Side-chain swaps in an antibody Fv against a rat death effector domain

The target was the DED domain of death effector domain-containing protein from Rattus norvegicus.

Target sequence: SLHRMFDIVGTHLTHRDVRVLSFLFVDVIDDHERGLIRNGRDFLLALERQGRCDESNFRQVLQLLRIITRHDLLPYVTL

Starting Fv, numbered sequentially along each chain: VH: QVQLVQSGAEVKKPGSSVKVSCKASGYTSSDFSISWVRQAPGQGLEWIGGIDASNDNTNYNAKFQGRVTITVDKSTTTAYMELSSLRSEDTAVYFCARNVLFDNDWAALVWGQGTTVTVSS VL: DIQMTQSPSSLSASVGDRVTITCKASQSIDDNLAWYQQKPGKAPKFLIYAADVLDSGVPDRFSGSGSGTDFTLTISSLQPEDFATYFCQQFYRPPATFGQGTKLEIK

Predicted starting complex, target first:
């Protein structure tokens, strides 16, 4: 399921990965919500709340993994 | 996109105070982090202090401690910087800037246009 | 306070040149360094977050590198609009100090 994928991918995102992603999405996720992000799972849940991913559309998750050069995590972004 | 619009230029006498406003628009959350930075004529950038609106915590450069107060009005999304006991050395352009985040992530992402403060007798 | 020292203080270059500006911190700041561009009479413009992450809309001819105490900003092929003053800033520990600036002038 979607949230199991978030758990798997989110666990492998480093603190720096999460910090960079939070910065890159500064115009998408408001500052209050960004301030509550502590790990990769929190970030992915925030992204879902903004309507940027769901069960039928993982494209943005694939794009962000490429941007932060985490190509090793791409296989985990599946149904 | 967040935009920061600052109040207009000020001419002040030594010993007085100035209060500069910085209104945020572009409708981010009421919880934001603002820094104030100044630039004397022909000089570099000097960080004055900042405020995290999420918890109202302030942090001031010790150089200005006791003379500066930074506040936020969340209802109008406006930050203020008040500098007292002005001297001629305080003549500068004063900028507000939106920080990347709270948590001491004080990289200055978006800048206001600047407010010129001139202190002379 | 963490001191930030830029070099050179000023630099003359031609369009198309490769330009490198350095910034040195008085103690380790890990990757907590930002770069800014400022043109006369204007507010600084944010360029690079966390040593090497370009802000949205910044041309890819700009790049940053470094960690710890030694950082560089590189412009791979200088354009006319790049003539400005460049500042680094540490945001590791308050006060969030800036380097003194590097003025990049047309030759």
């Amino acid at each position: 399921s979607l949230h199991r994928m978030f758990d798997i991918v989110g666990t492998h995102l480093t603190h720096r990965d999460v910090r960079v992603l939070s910065f890159l999405f500064v115009d998408v996720i408001d500052d209050h919500e960004r301030g509550l992000i502590r790990n990769g799972r929190d970030f992915l849940l925030a992204l879902e709340r903004q309507g940027r991913c769901d069960e039928s559309n993982f494209r943005q998750v694939l794009q962000l993994l490429r941007i932060i050069t985490r190509h090793d995590l791409l296989p985990y972004v599946t149904l | 996109q967040v935009q920061l619009v600052q109040s207009g230029a000020e001419v002040k006498k030594p010993g007085s105070s100035v209060k500069v406003s910085c209104k945020a628009s572009g409708y981010t959350s009421s919880d934001f982090s603002i820094s104030w930075v100044r630039q004397a004529p022909g000089q570099g950038l000097e960080w004055i202090g900042g405020i995290d609106a999420s918890n109202d915590n302030t942090n001031y450069n010790a150089k200005f401690q006791g003379r500066v107060t930074i506040t936020v009005d969340k209802s109008t999304t406006t930050a203020y910087m008040e500098l007292s006991s002005l001297r001629s050395e305080d003549t500068a352009v004063y900028f507000c800037a939106r920080n990347v985040l709270f948590d001491n992530d004080w990289a200055a992402l978006v800048w206001g246009q600047g407010t010129t403060v001139t202190v002379s007798s | 306070d963490i001191q930030m020292t830029q070099s050179p203080s000023s630099l003359s270059a031609s369009v198309g040149d490769r330009v490198t500006i350095t910034c040195k911190a008085s103690q380790s700041i890990d990757d907590n360094l930002a770069w800014y561009q400022q043109k006369p009479g204007k507010a600084p413009k944010f360029l690079i977050y966390a040593a090497d992450v370009l802000d949205s809309g910044v041309p890819d001819r700009f790049s940053g590198s470094g960690s710890g105490t030694d950082f560089t900003l590189t412009i791979s092929s200088l354009q006319p609009e790049d003539f400005a003053t460049y500042f680094c800033q540490q945001f590791y520990r308050p006060p969030a100090t800036f380097g003194q600036g590097t003025k990049l002038e047309i030759k």

All structures and binding changes described here were predicted by computer, and none was measured.

1. The first mutant carried light-chain P94V, at a CDR-L3 proline with no lasting contact with the target. Predicted binding was slightly reduced, so the starting design remained the parent, the design on which further swaps were made. The valine did not engage the target either. Nonpolar contacts increased elsewhere, but light-chain Asp31 lost its salt bridge to target Arg19, perhaps through a small shift in the loops.

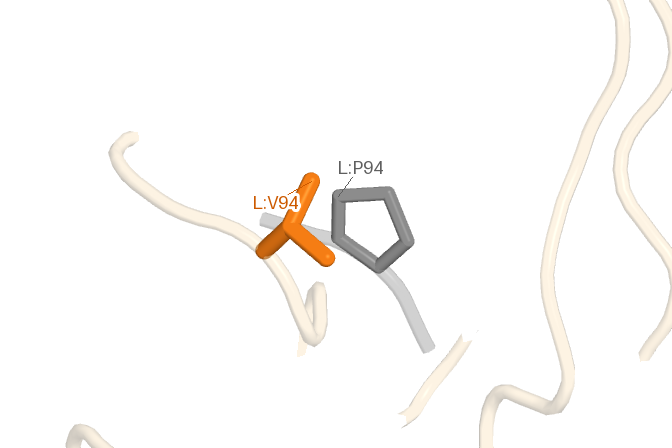
Light-chain P94V is shown with the old side chain gray and the new one orange; target residues, blue in the close-ups, are too distant to appear here. In every panel, a dashed line is a polar contact in that particular model; the text counts only contacts that most of the models share.

2. Heavy-chain D31H was paired with light-chain Y49I. The aspartate had hydrogen-bonded to and rested against target His32, while the framework tyrosine lay against target Phe23. Predicted binding was greatly reduced, and the Fv could not be placed reliably. Losing either the hydrogen bond or the contact between aromatic rings could have been responsible.

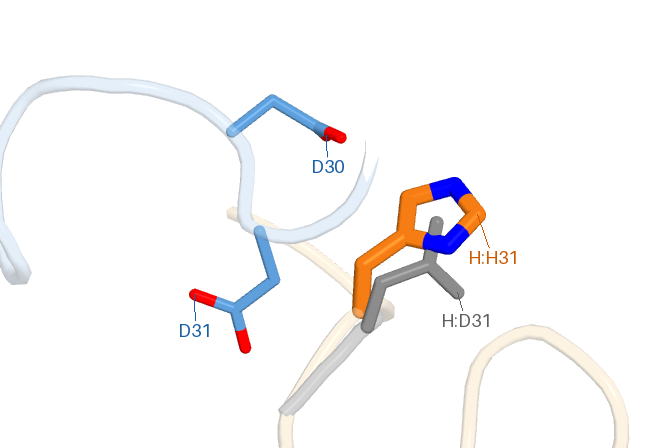
Heavy-chain D31H appears with target Asp30 and Asp31, with the parent overlaid on the mutant's pose.

3. Three heavy-chain swaps, D31S, L101F and L109D, came together. In the parent, these positions touched target His32, target Asp31 and Gly35, and target Val26, respectively. The result was a large reduction in predicted binding, with no trustworthy model of the complex. Putting a charge against a nonpolar valine was a plausible cost, but the three effects could not be separated.

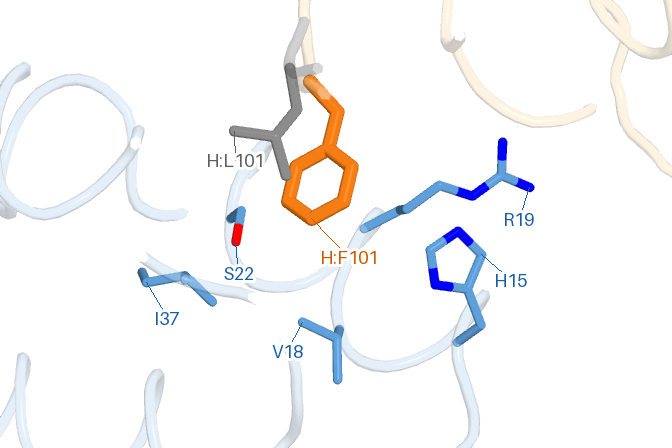
Heavy-chain L101F is drawn among target His15, Val18, Arg19, Ser22 and Ile37, with the parent superimposed on the mutant's pose.

4. Heavy-chain D31T and L101D altered the residue bonded to target His32 and the leucine lying against target Asp31 and Gly35. This mutant showed reduced predicted binding. The threonine still leaned on target His32 but made no hydrogen bond, and the new aspartate only grazed target Ser22 and Arg34. The salt bridge from light-chain Asp31 to target Arg19 also disappeared. A short, charged side chain probably filled the leucine's space poorly, especially near a target aspartate.

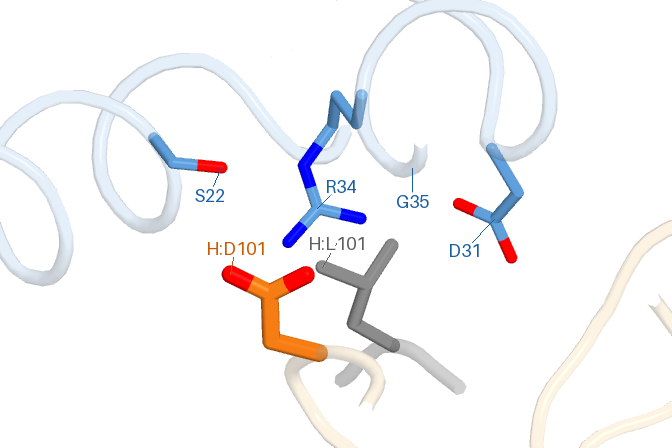
Heavy-chain L101D is shown with target Ser22, Asp31, Arg34 and Gly35.

5. Heavy-chain F102D replaced a CDR-H3 phenylalanine that had no consistent partner on the target. Predicted binding was essentially unchanged, and the parent was kept. The aspartate found no partner either, suggesting that this side chain contributed little in the starting design.

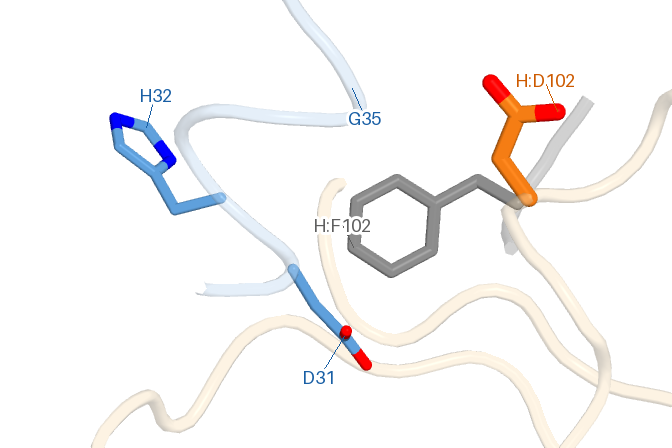
Heavy-chain F102D is shown with target Asp31, His32 and Gly35.

6. Heavy-chain L109D was combined with light-chain N32Y and F91Y. The leucine had touched target Val26, the asparagine had hydrogen-bonded to target Arg19, and the phenylalanine had brushed that same arginine. Together the swaps sharply reduced predicted binding and left the binding mode uncertain. Sharing L109D with mutant 3 made that swap a suspect, although the tyrosines could also have contributed.

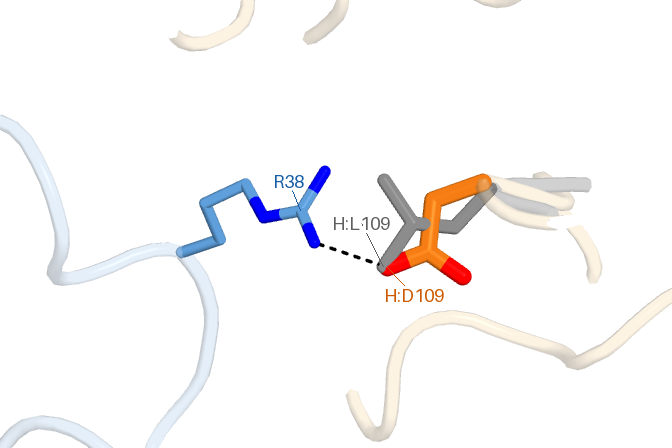
Heavy-chain L109D appears with target Arg38, with the parent laid over the mutant's pose.

7. Light-chain N32E changed only the asparagine that hydrogen-bonded to target Arg19. Predicted binding was reduced. The glutamate lay along that arginine and formed a salt bridge, but light-chain Asp31 lost its own bridge to it, and heavy-chain Asp31 no longer rested against target His32. The neighboring acids may have competed for one arginine, so that the added charge merely moved an ion pair.

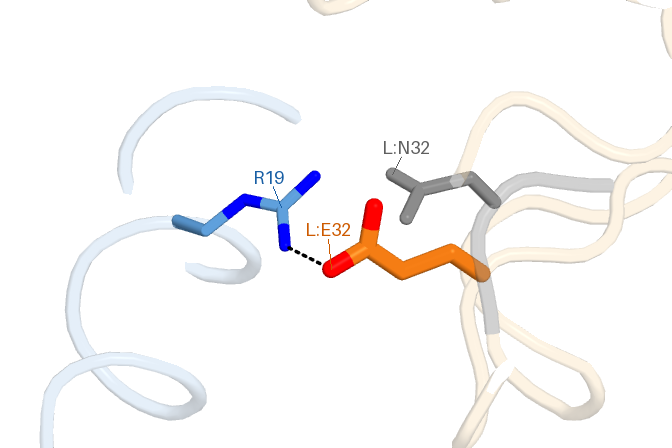
Light-chain N32E is drawn beside target Arg19.

8. This mutant joined heavy-chain D31T, at the contact with target His32, to light-chain D31W, at the aspartate that formed salt bridges with target Arg16 and Arg19. Predicted binding improved, and the mutant became the parent. The tryptophan lay against both arginines, while heavy-chain Leu101 and Asp105 also closed in on target Arg19. Light-chain Asn32 lost its hydrogen bond, and the threonine only skimmed target Asp31 and His32. A broad indole ring can stack against arginine's flat, charged end, making tryptophan the likelier contributor, though this pair of swaps could not establish that.

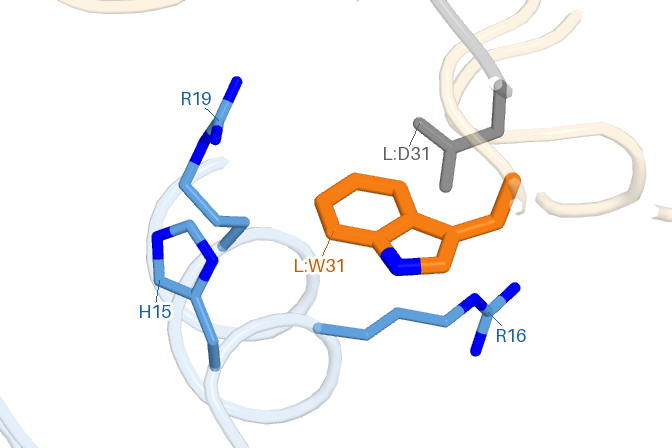
Light-chain D31W is shown with target His15, Arg16 and Arg19.

9. Heavy-chain L101Q replaced a leucine that now sat against target Arg19 and Arg34. A slight improvement in predicted binding followed, and the swap was carried forward. Glutamine kept the contact with target Arg19 and added hydrogen bonds to its backbone and to target Ser22 and Arg34, although heavy-chain Asp105 lost its contact. A long, neutral amide seemed to suit this site by filling space while satisfying polar groups.

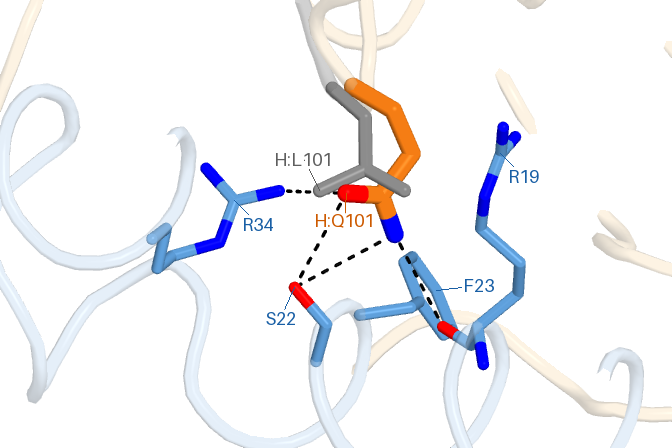
Heavy-chain L101Q is drawn among target Arg19, Ser22, Phe23 and Arg34.

10. Light-chain N32Y and D55R changed an asparagine that no longer had a stable contact and a CDR-L2 aspartate resting on target Phe23. They left predicted binding about the same and were not kept. The arginine preserved the contact with target Phe23 and formed a salt bridge with target Asp27, while heavy-chain Arg98 bonded to the backbone of target Val26. The tyrosine just reached target His15, which light-chain Trp31 ceased to touch. Gains and losses may have cancelled.

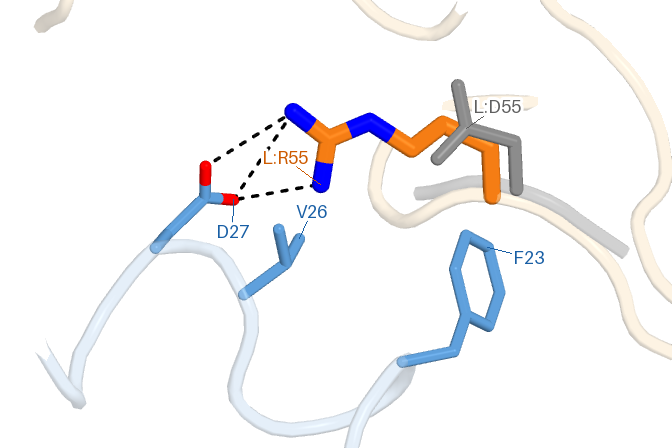
Light-chain D55R is shown with target Phe23, Val26 and Asp27.

11. Heavy-chain A53S, in CDR-H2, accompanied light-chain N32Y; neither original residue held a regular contact. Predicted binding showed no appreciable change, so the parent stood. The serine remained unengaged and the tyrosine brushed target His15. Heavy-chain Ser29 gained contacts with target Asp30 and His32, but these brought no evident benefit.

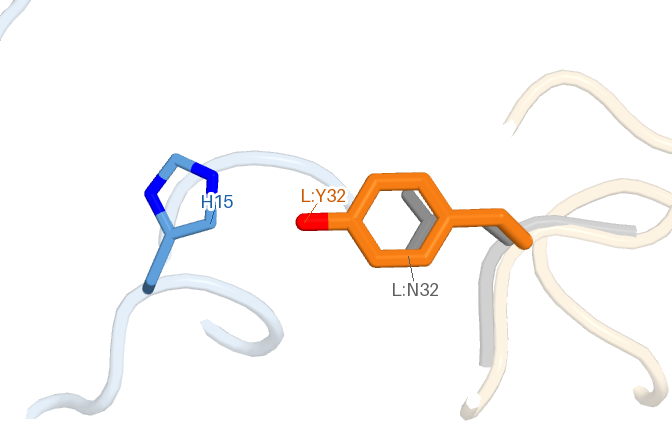
Light-chain N32Y is drawn beside target His15.

12. Heavy-chain L109D was made with light-chain W31D and D55Y. The leucine had covered target Val26, the tryptophan target His15, Arg16 and Arg19, and the aspartate target Phe23. Predicted binding was much reduced. Heavy-chain Asp109 sat near target Asp27, probably trading a nonpolar contact for repulsion. Light-chain Asp31 bridged both arginines and the tyrosine met target Phe23, but heavy-chain Arg98 lost its salt bridge to target Asp31. Several losses could thus have outweighed the new contacts made by CDR-H1.

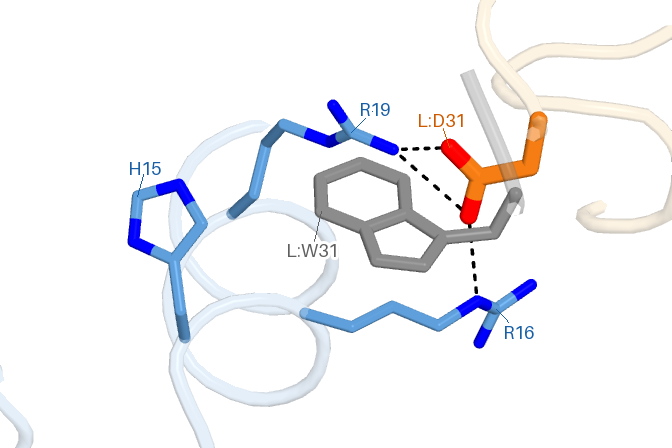
Light-chain W31D is shown with target His15, Arg16 and Arg19.

13. Heavy-chain Q101D and L109D and light-chain W31D introduced three aspartates. The glutamine had bonded to target Arg19, Ser22 and Arg34, the leucine had touched target Val26, and the tryptophan had spanned target His15, Arg16 and Arg19. This combination greatly reduced predicted binding, and no dependable arrangement emerged. Despite the target's many arginines, acids appeared to be poor substitutes for these larger, neutral side chains.

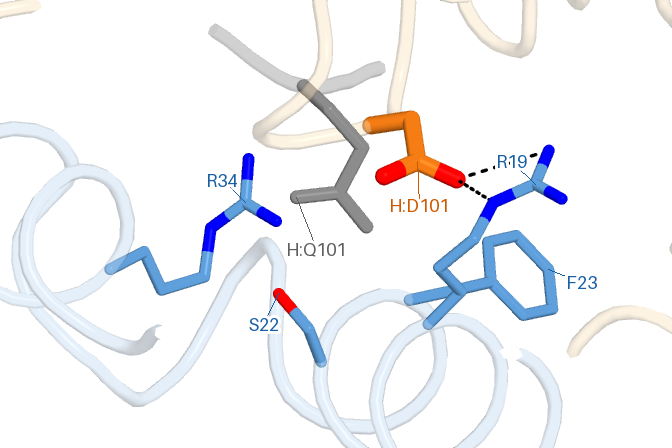
Heavy-chain Q101D appears with target Arg19, Ser22, Phe23 and Arg34.

14. Light-chain L54I, D55R and P94V replaced a leucine that grazed target Phe23, an aspartate that rested on it, and a proline without a stable contact. Predicted binding was slightly improved, and all three swaps entered the parent. The isoleucine still only grazed the ring and the valine stayed unengaged, while the arginine touched target Phe23 and paired with target Asp27. That salt bridge was the visible gain, but mutant 10 had formed it without net benefit and P94V alone had been slightly unfavorable, so no single swap could be credited.

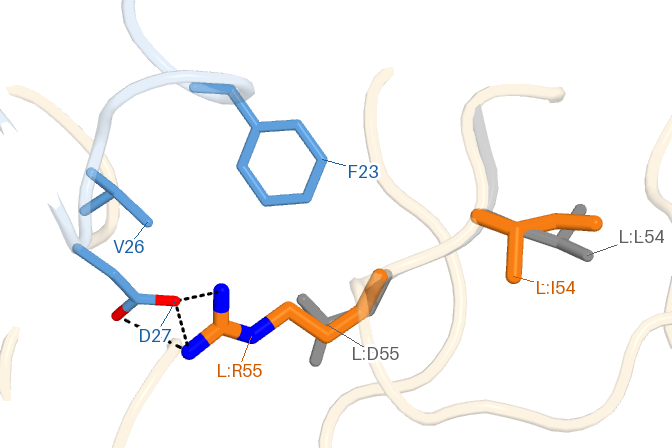
Light-chain D55R and L54I are shown with target Phe23, Val26 and Asp27.

15. Light-chain W31D, on its own, removed the ring lying across target His15, Arg16 and Arg19. The swap reduced predicted binding and was not retained. Aspartate restored salt bridges to both arginines, but heavy-chain Gln101 lost its hold on target Arg19 as the CDR-H3 contacts rearranged. This reversal isolated the tryptophan's advantage, which probably came from its broad surface and from positioning target Arg19 for the heavy chain.

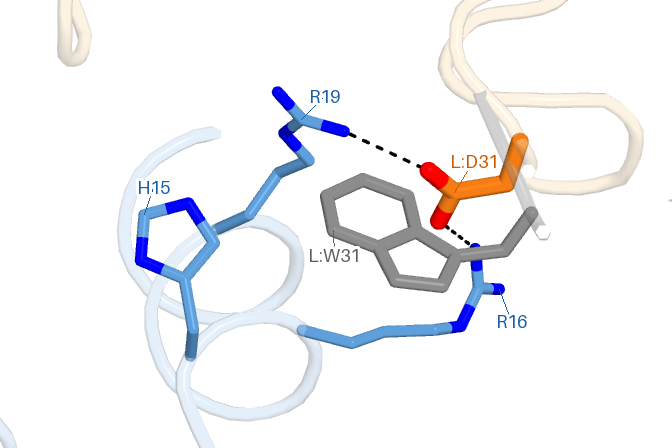
Light-chain W31D is drawn beside target His15, Arg16 and Arg19.

16. Heavy-chain Y27K and R98L were combined with light-chain W31Y. The tyrosine and arginine had held target Asp31 through a hydrogen bond and a salt bridge, and the tryptophan had covered target His15, Arg16 and Arg19. A large reduction in predicted binding resulted. The lysine paired with target Asp31, but the leucine made no lasting contact and the new tyrosine reached only target Arg16. Heavy-chain Gln101 and Phe102 and light-chain Tyr49 all lost contacts with target Arg19. The smaller ring and the missing arginine were both plausible causes.

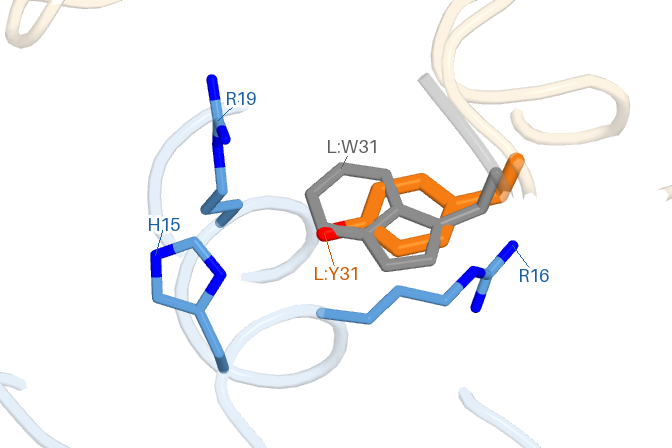
Light-chain W31Y is shown with target His15, Arg16 and Arg19.

The best design was mutant 14, whose predicted binding was greatly improved over the start and whose interface was modelled with confidence. It carried heavy-chain D31T and L101Q and light-chain D31W, L54I, D55R and P94V.

Final sequence: VH: QVQLVQSGAEVKKPGSSVKVSCKASGYTSSTFSISWVRQAPGQGLEWIGGIDASNDNTNYNAKFQGRVTITVDKSTTTAYMELSSLRSEDTAVYFCARNVQFDNDWAALVWGQGTTVTVSS VL: DIQMTQSPSSLSASVGDRVTITCKASQSIDWNLAWYQQKPGKAPKFLIYAADVIRSGVPDRFSGSGSGTDFTLTISSLQPEDFATYFCQQFYRVPATFGQGTKLEIK

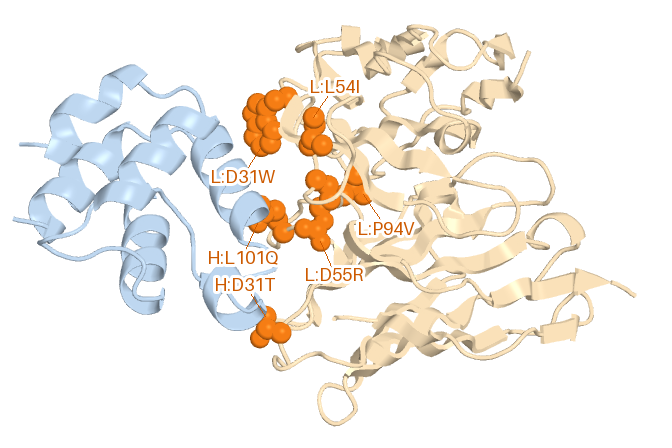
The whole final complex is shown with the target pale blue, the binder pale orange and the side chains that differ from the start as orange spheres.

Against this target, the predictions favored tryptophan at light-chain 31, spread across target His15, Arg16 and Arg19. They more modestly favored glutamine at heavy-chain 101, a neutral hydrogen-bonding partner for target Arg19, Ser22 and Arg34. Single swaps supported both preferences.

The other preferences rested on modelled contacts and combined swaps. The favored design surrounded target Phe23 with aromatic and nonpolar side chains from light-chain Phe46, Tyr49 and Val53 and heavy-chain Val100, and it kept heavy-chain Leu109 against target Val26. Its salt bridges joined heavy-chain Arg98 to target Asp31, light-chain Asp52 to target Arg16, and light-chain Arg55 to target Asp27.

The predictions disfavored adding acids simply because arginines were nearby: at light-chain 31 and 32, acids formed salt bridges yet fared worse than tryptophan and asparagine, respectively. Every mutant with aspartate at heavy-chain 101 or 109, or without light-chain Tyr49 or heavy-chain Arg98, also had reduced predicted binding, although none of those swaps was tested alone.